The target is a bacterial ArsR family transcriptional regulator.

Target sequence: MLDTLITSKTRLKLLLKLFLNPSTSGYLQGLASEFGESSNAIRVELNRFEDAGLLSSEFQGRKRFYKANRNHSMFIDIQNILKKYVGIDAIVENIVARTGNLQEVYIEGDLAQGKVSSIIDLVLVGEELDRIYIASLISKAEKMLNKRIRYVCLSSSEISEYFKSQSSNSKLLIWSDENRKKQRQTNPE

Starting minibinder sequence: DKIEKYKSKVEEYARLNPDDLSSAEIARILNEIQLAPMAAGDNEELYEAARRLEQRFLQALARKQ

The two are predicted to dock like this:
Amino acid sequence: MLDTLITSKTRLKLLLKLFLNPSTSGYLQGLASEFGESSNAIRVELNRFEDAGLLSSEFQGRKRFYKANRNHSMFIDIQNILKKYVGIDAIVENIVARTGNLQEVYIEGDLAQGKVSSIIDLVLVGEELDRIYIASLISKAEKMLNKRIRYVCLSSSEISEYFKSQSSNSKLLIWSDENRKKQRQTNPE
Amino acid sequence: DKIEKYKSKVEEYARLNPDDLSSAEIARILNEIQLAPMAAGDNEELYEAARRLEQRFLQALARKQ
């Protein structure tokens, strides 16, 4: 377990939040609110990451926003470890790669908030998704992961309203069609 | 409140025979209840009822196609 190597819950949550999806940024009070932790606990870890060169920061008005430093030599390694830790590789291999019309896949709920959970909440985005086939893929993935997988299927036009109605939930983009297109481009044969 | 809204919809649609509905009506109902499993939270009764309803209507839709 990655939590054996990283004993600080705050540090693990920051890694999940900022490195799993590196386009994400956050500021101190926003991260403290999202994690349900004190601002001082978050500040200590943000300073440690920034001092190590793993995060960069920039002021936007009065707020100092942090994000992963993609130029750090360990960035890809950290991201890959986090993907394995949360079970994304198994979800992508057993559900996403086998569903032809998917455009985006998100995780939400406790896992998206950096909390370990026996429940995975998926949001599957695409046009005219084969829900019968997806249900069968989900069932197989539940057995393989020994976790309950809850899911919804949305069209692209439904994404904004759905996440707006999920007032307290975080979301985590774990796959997009752009990545699938890149994978096909690297395997032309 | 959200739970009660979806519970009422799921119960209402569970009374229907989806084989008597058009493909468009089945698809509309599936879209209306698609968020019920997520909205159920820890309410296992609503989650399972919503999934059973979905399975019935999806199978009926497949039979029409």
């Amino acid at each position: 377990m990655l939590d054996t190597l990283i004993t600080s819950k705050t540090r693990l949550k920051l890694l999940l939040k900022l490195f799993l999806n590196p386009s994400t940024s956050g500021y101190l009070q926003g991260l403290a609110s999202e994690f349900g932790e004190s601002s001082n606990a978050i500040r200590v870890e943000l300073n440690r990451f920034e001092d190590a060169g793993l995060l960069s920061s920039e002021f936007q008005g009065r707020k100092r926003f942090y994000k992963a430093n993609r130029n750090h030599s360990m960035f890809i390694d950290i991201q890959n470890i986090l993907k394995k830790y949360v079970g994304i590789d198994a979800i992508v291999e057993n559900i996403v790669a086998r569903t032809g019309n998917l455009q985006e896949v998100y995780i939400e709920g406790d896992l998206a908030q950096g909390k370990v959970s026996s429940i995975i909440d998926l949001v599957l985005v695409g046009e005219e998704l084969d829900r019968i086939y997806i249900a069968s893929l989900i069932s197989k993935a539940e057995k393989m992961l020994n976790k309950r997988i809850r899911y919804v299927c949305l069209s692209s036009s439904e994404i904004s309203e759905y996440f707006k109605s999920q007032s307290s939930n975080s979301k985590l983009l774990i796959w997009s069609d752009e990545n699938r297109k890149k994978q096909r481009q690297t395997n032309p044969e | 409140d959200k739970i009660e809204k979806y519970k009422s919809k799921v119960e209402e649609y569970a009374r229907l025979n989806p084989d008597d509905l058009s493909s468009a009506e089945i698809a509309r109902i599936l879209n209306e209840i698609q968020l019920a499993p997520m909205a159920a939270g820890d309410n296992e009764e609503l989650y399972e009822a919503a999934r059973r309803l979905e399975q019935r209507f999806l199978q009926a839709l497949a039979r029409k196609q």

All structures here are computed, and every effect on binding is judged from those models rather than measured.

Problem 1. Determine whether the binder's Leu35Met variant retains, exceeds, or falls short of the predicted binding of the starting design.

Solution. Exceeds it, by a wide margin. Leu35, in helix 2, rests against target Tyr162; methionine keeps that contact and also reaches target Val152. Elsewhere, binder Ala27 meets target Arg131, and binder Asn31 and Gln34 gain hydrogen bonds to the target's Cys153 backbone and Tyr151, respectively. The flexible, unbranched side chain may let the whole helix settle more closely. This variant becomes the current lead.

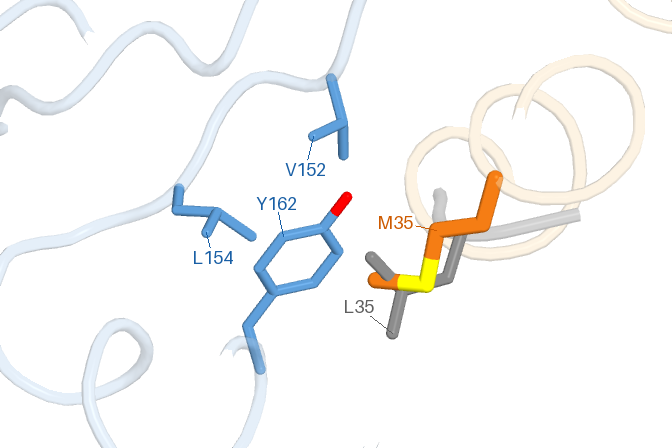
Leu35Met, with the old side chain in gray, the new one in orange, and target Val152, Leu154 and Tyr162 in blue. Each close-up shows one of several predicted models, with close polar atoms joined by dashes; a bond that most other predictions lack is treated as absent in the text.

Problem 2. Classify the effect of Leu61Val on predicted affinity: enhancing, neutral, or detrimental?

Solution. Strongly detrimental. Leu61, in helix 3, lies against target Arg131 and Ile132, whereas valine reaches only Ile132. The contacts just gained by binder Ala27, Asn31 and Gln34 also disappear, suggesting that leucine's length helps seat the neighboring helix. Leu61 stays.

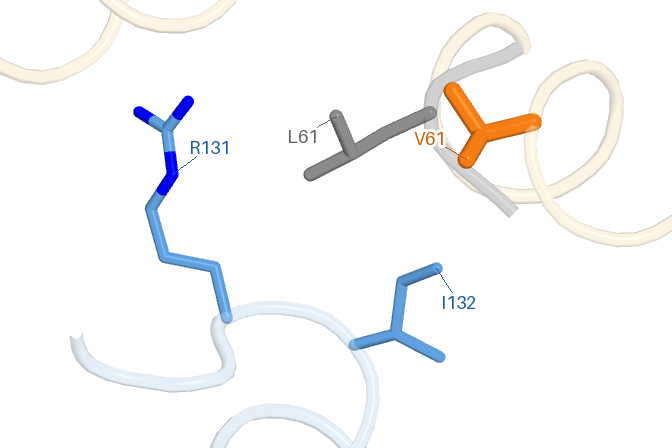
Leu61Val beside target Arg131 and Ile132.

Problem 3. Is predicted binding gained or reduced with Pro37Trp?

Solution. Gained. Pro37, in helix 2, touches target Arg150 and hydrogen-bonds to it through the binder backbone. Tryptophan covers both Arg150 and Tyr151 of the target and hydrogen-bonds to the Tyr151 backbone. Its broad ring probably more than repays the loss of binder Gln34's bond to that tyrosine. The current lead now carries Leu35Met+Pro37Trp.

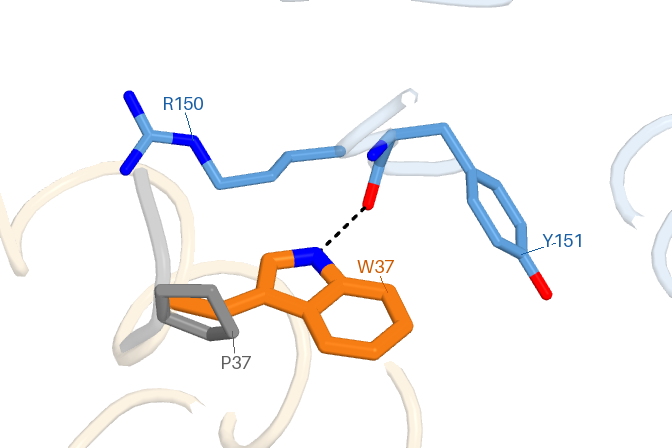
Pro37Trp beside target Arg150 and Tyr151.

Problem 4. In which direction does Met38His+Gln65Leu push modelled binding?

Solution. Sharply downward. Met38, in helix 2, nestles among target Asp121, Arg150, Tyr151 and Val152. Histidine keeps these neighbors and adds hydrogen bonds to target Glu108 and Tyr162 and the backbones of Leu122 and Arg150. Binder position 65, at the chain's end, only grazes target Ile132 either way. Burying a polar ring may cost more than the new bonds return, but this step cannot separate the two mutations. Neither is kept.

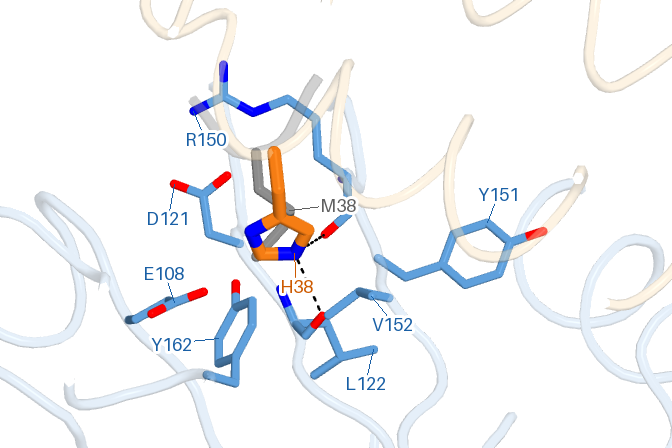
Met38His among target Glu108, Asp121, Leu122, Arg150, Tyr151, Val152 and Tyr162.

Problem 5. How is predicted binding affected by Ala27Asp?

Solution. It isn't, really. Ala27, in helix 2, already touches target Arg131, and aspartate adds a salt bridge to it. Binder Leu30 and Gln34 also engage that arginine, while binder Trp37 stops resting on target Arg150. These gains and losses may cancel, and the current lead keeps alanine.

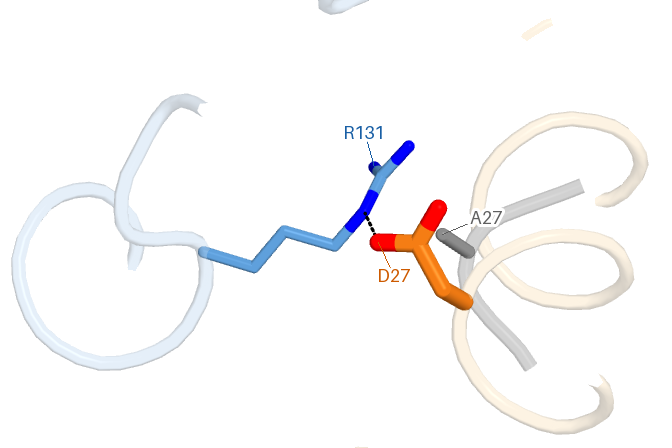
Ala27Asp beside target Arg131.

Problem 6. Tag the predicted binding of Asn31Asp+Leu58Tyr against the current lead: better, worse, or tie.

Solution. Much worse. Asn31, in helix 2, hydrogen-bonds to target Arg131 and the Cys153 backbone; aspartate forms a salt bridge with Arg131 but loses the backbone bond. In helix 3, Leu58 contacts target Arg131 and Ala135, while tyrosine contacts Ile132 and Ala135. The lost bond, the bulkier ring, or both could be responsible. The pair is dropped.

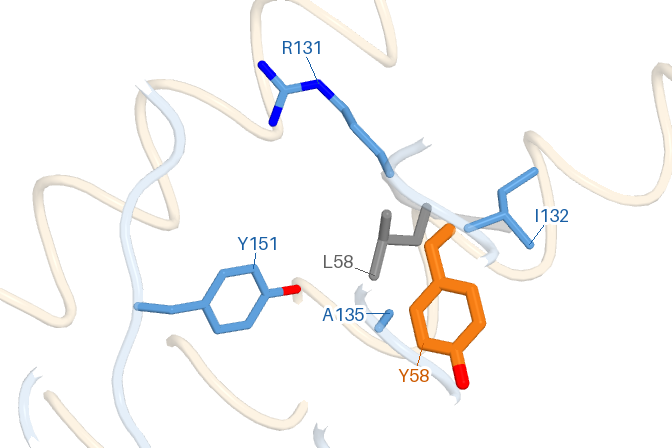
Leu58Tyr with target Arg131, Ile132, Ala135 and Tyr151.

Problem 7. Determine whether Tyr47Trp+Leu58Trp retains, exceeds, or falls short of the current lead's computed binding.

Solution. Falls far short of it. Tyr47, in helix 3, lies against target Arg148 and Arg150, but its replacement finds no lasting partner. Binder Trp58 keeps target Arg131 and loses Ala135. The binder also shifts on the target: its Gln34 and Trp37 lose their bonds to the target backbone, and its Met38 leaves target Tyr151. Two large rings may be more than this face can accommodate, and neither is carried forward.

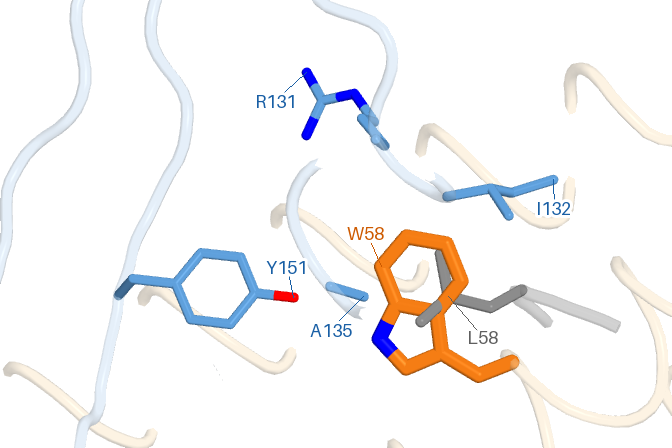
Leu58Trp with target Arg131, Ile132, Ala135 and Tyr151.

Problem 8. Classify the effect of Met38Phe on modelled affinity: enhancing, neutral, or detrimental?

Solution. Detrimental. Phenylalanine keeps methionine's partners and adds target Val123 and Tyr162, so lost contacts do not explain the result. A rigid ring may fit this site less comfortably than a chain that can bend. Met38 stays.

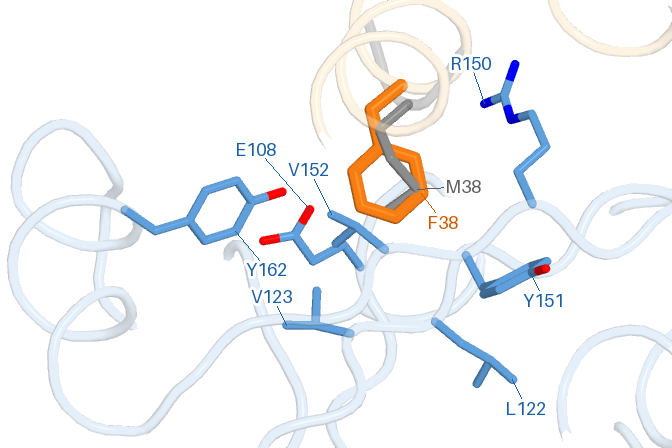
Met38Phe among target Glu108, Leu122, Val123, Arg150, Tyr151, Val152 and Tyr162.

Problem 9. Is computed binding gained or reduced with Leu58Ser?

Solution. Neither; it is about unchanged. Leucine sits against target Arg131 and Ala135, while the small, polar serine merely brushes Ala135. Leucine's packing here therefore seems to contribute little. The current lead is unaltered.

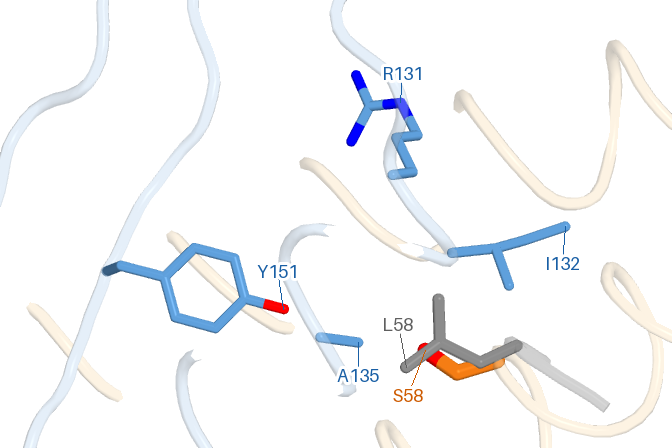
Leu58Ser with target Arg131, Ile132, Ala135 and Tyr151.

Problem 10. In which direction does Gly41Asp push predicted binding?

Solution. Nowhere; it essentially stays put. Gly41, in the loop between helices 2 and 3, hydrogen-bonds to target Arg150 through its own backbone. Aspartate does the same without adding a salt bridge, which probably explains the tie. Glycine remains.

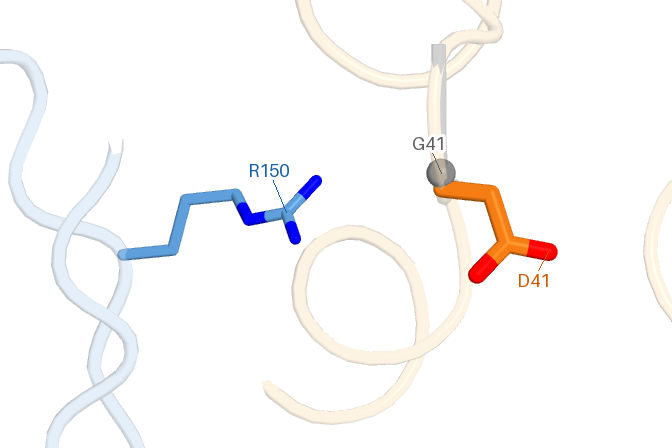
Gly41Asp beside target Arg150.

Problem 11. How is modelled binding affected by Ala27Thr?

Solution. Hardly at all. Threonine leans on target Arg131 just as alanine does, and its hydroxyl gains no bond to the target. Together with the aspartate step, this suggests a tolerant position. The mutation is not kept.

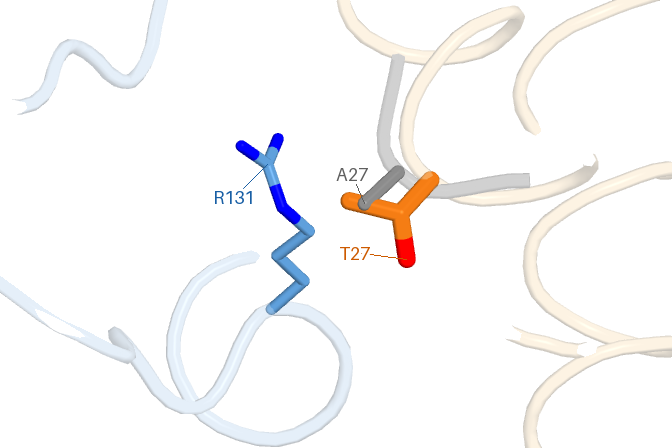
Ala27Thr beside target Arg131.

Problem 12. Tag the Lys2Arg variant's predicted binding: better, worse, or tie.

Solution. Tie. Lys2, in helix 1, hydrogen-bonds to the backbone of target Ser165, whereas arginine only skims Ser165 and Gln166. That bond appears to be worth little, perhaps because water competes for it. The current lead keeps lysine.

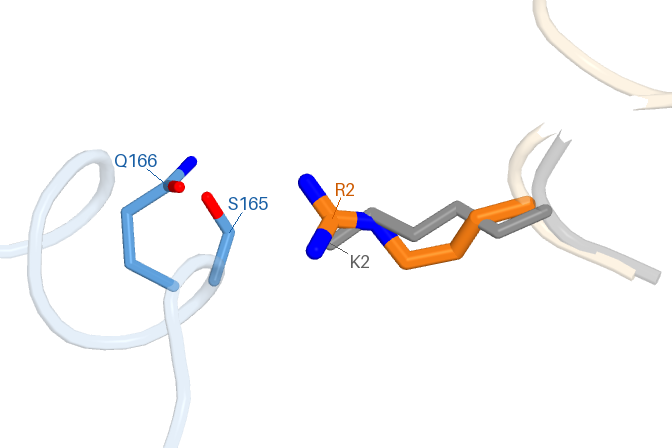
Lys2Arg beside target Ser165 and Gln166.

Problem 13. Determine whether Tyr47Trp alone retains, exceeds, or falls short of the current lead's predicted binding.

Solution. Falls short of it. Both rings lie against target Arg148 and Arg150, so the contacts offer no clear reason. The drop is smaller than with Tyr47Trp+Leu58Trp, which suggests that Leu58Trp adds harm in that pair. Tyr47 stays.

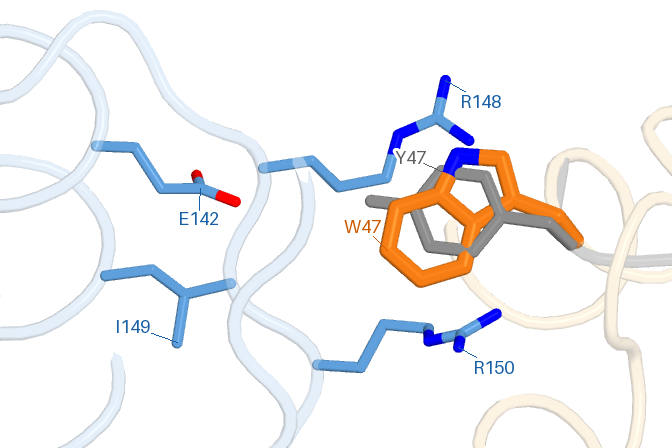
Tyr47Trp with target Glu142, Arg148, Ile149 and Arg150.

Problem 14. Classify the effect of Gln65Glu on computed affinity: enhancing, neutral, or detrimental?

Solution. Neutral. Glutamine and glutamate both make only glancing contact with target Ile132, a nonpolar residue with little to offer the new charge. The mutation is left out.

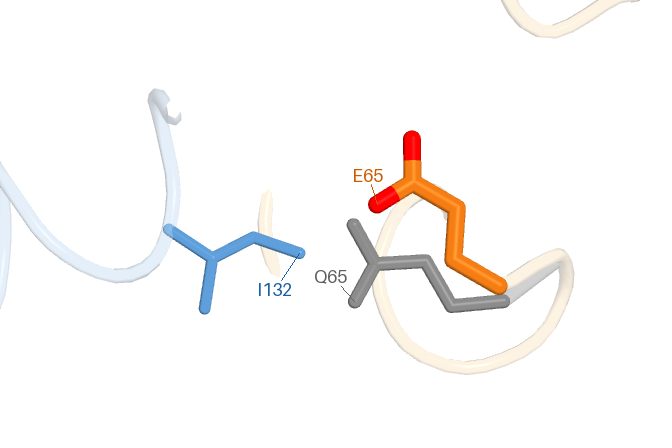
Gln65Glu beside target Ile132.

Problem 15. Is predicted binding gained or reduced with Leu21Phe+Glu54Asn?

Solution. Gained. Binder position 21, in a loop, has no stable contact with the target before or after, and position 54, in helix 3, hydrogen-bonds to target Tyr151 with either side chain. Elsewhere, binder Asn31 gains a hydrogen bond to target Glu158, while binder Trp37 loses its bond to the target's Tyr151 backbone. The benefit may be indirect and cannot be assigned to either mutation alone. Both join the current lead.

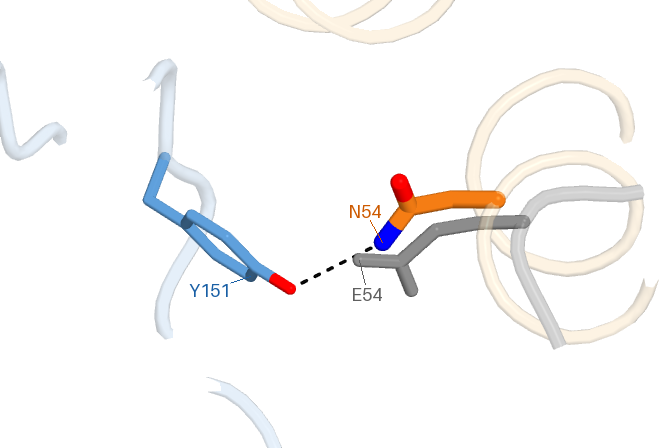
Glu54Asn beside target Tyr151.

Problem 16. In which direction does Met38Tyr push modelled binding?

Solution. Downward. Tyrosine keeps methionine's neighbors and adds a hydrogen bond to the backbone of target Leu122. However, binder Lys2 loses its bond to the target's Ser165 backbone, and binder Asn31 loses those to target Glu158 and the Cys153 backbone. As with histidine and phenylalanine, a stiff ring may suit this site poorly. Met38 stays.

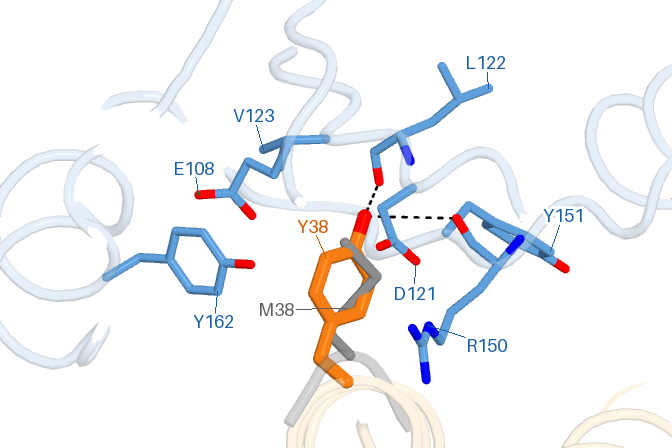
Met38Tyr among target Glu108, Asp121, Leu122, Val123, Arg150, Tyr151 and Tyr162.

The best design overall carries Leu21Phe+Leu35Met+Pro37Trp+Glu54Asn and is predicted to bind far better than the starting design, with a confidently modelled interface.

Final sequence: DKIEKYKSKVEEYARLNPDDFSSAEIARILNEIQMAWMAAGDNEELYEAARRLNQRFLQALARKQ

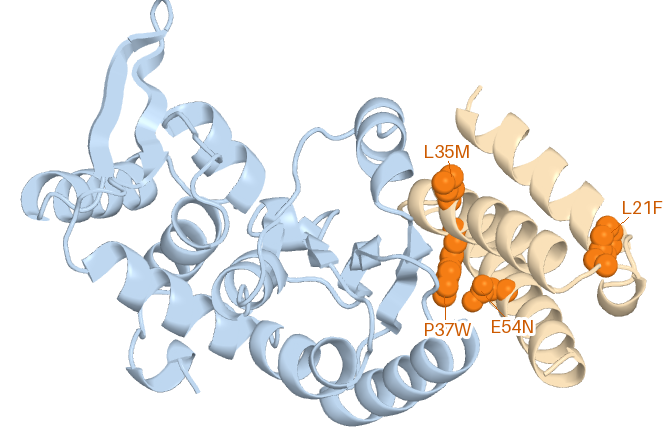
The final complex, with the target in pale blue, the binder in pale orange, and side chains that differ from the start as orange spheres.

The predictions favor a binder whose helix 2 fits closely along the target strand from Arg150 to Cys153. On that helix, they prefer flexible methionine at position 35, against target Tyr162, and at position 38, against target Asp121 and the strand itself. Binder position 37 benefits from a broad tryptophan ring over target Arg150 and Tyr151. Binder Asn31 and Gln34 supply hydrogen bonds to the target's Cys153 backbone.

On helix 3, the models favor tyrosine at position 47, against target Arg148 and Arg150, and a leucine at position 61 long enough to reach both target Arg131 and Ile132. Binder Glu44 adds a salt bridge to target Arg148, though its value is untested, and binder Phe21 and Asn54 are supported only as a pair.

The predictions argue against rings at binder position 38, shortening position 61 to valine, tryptophan at 47 and, less certainly, large aromatics at 58, where serine is tolerated. The mutations tried at binder positions 2, 27, 41 and 65 make little difference. On this surface, a good fit that preserves neighboring contacts appears to do more for predicted binding than an extra hydrogen bond or salt bridge.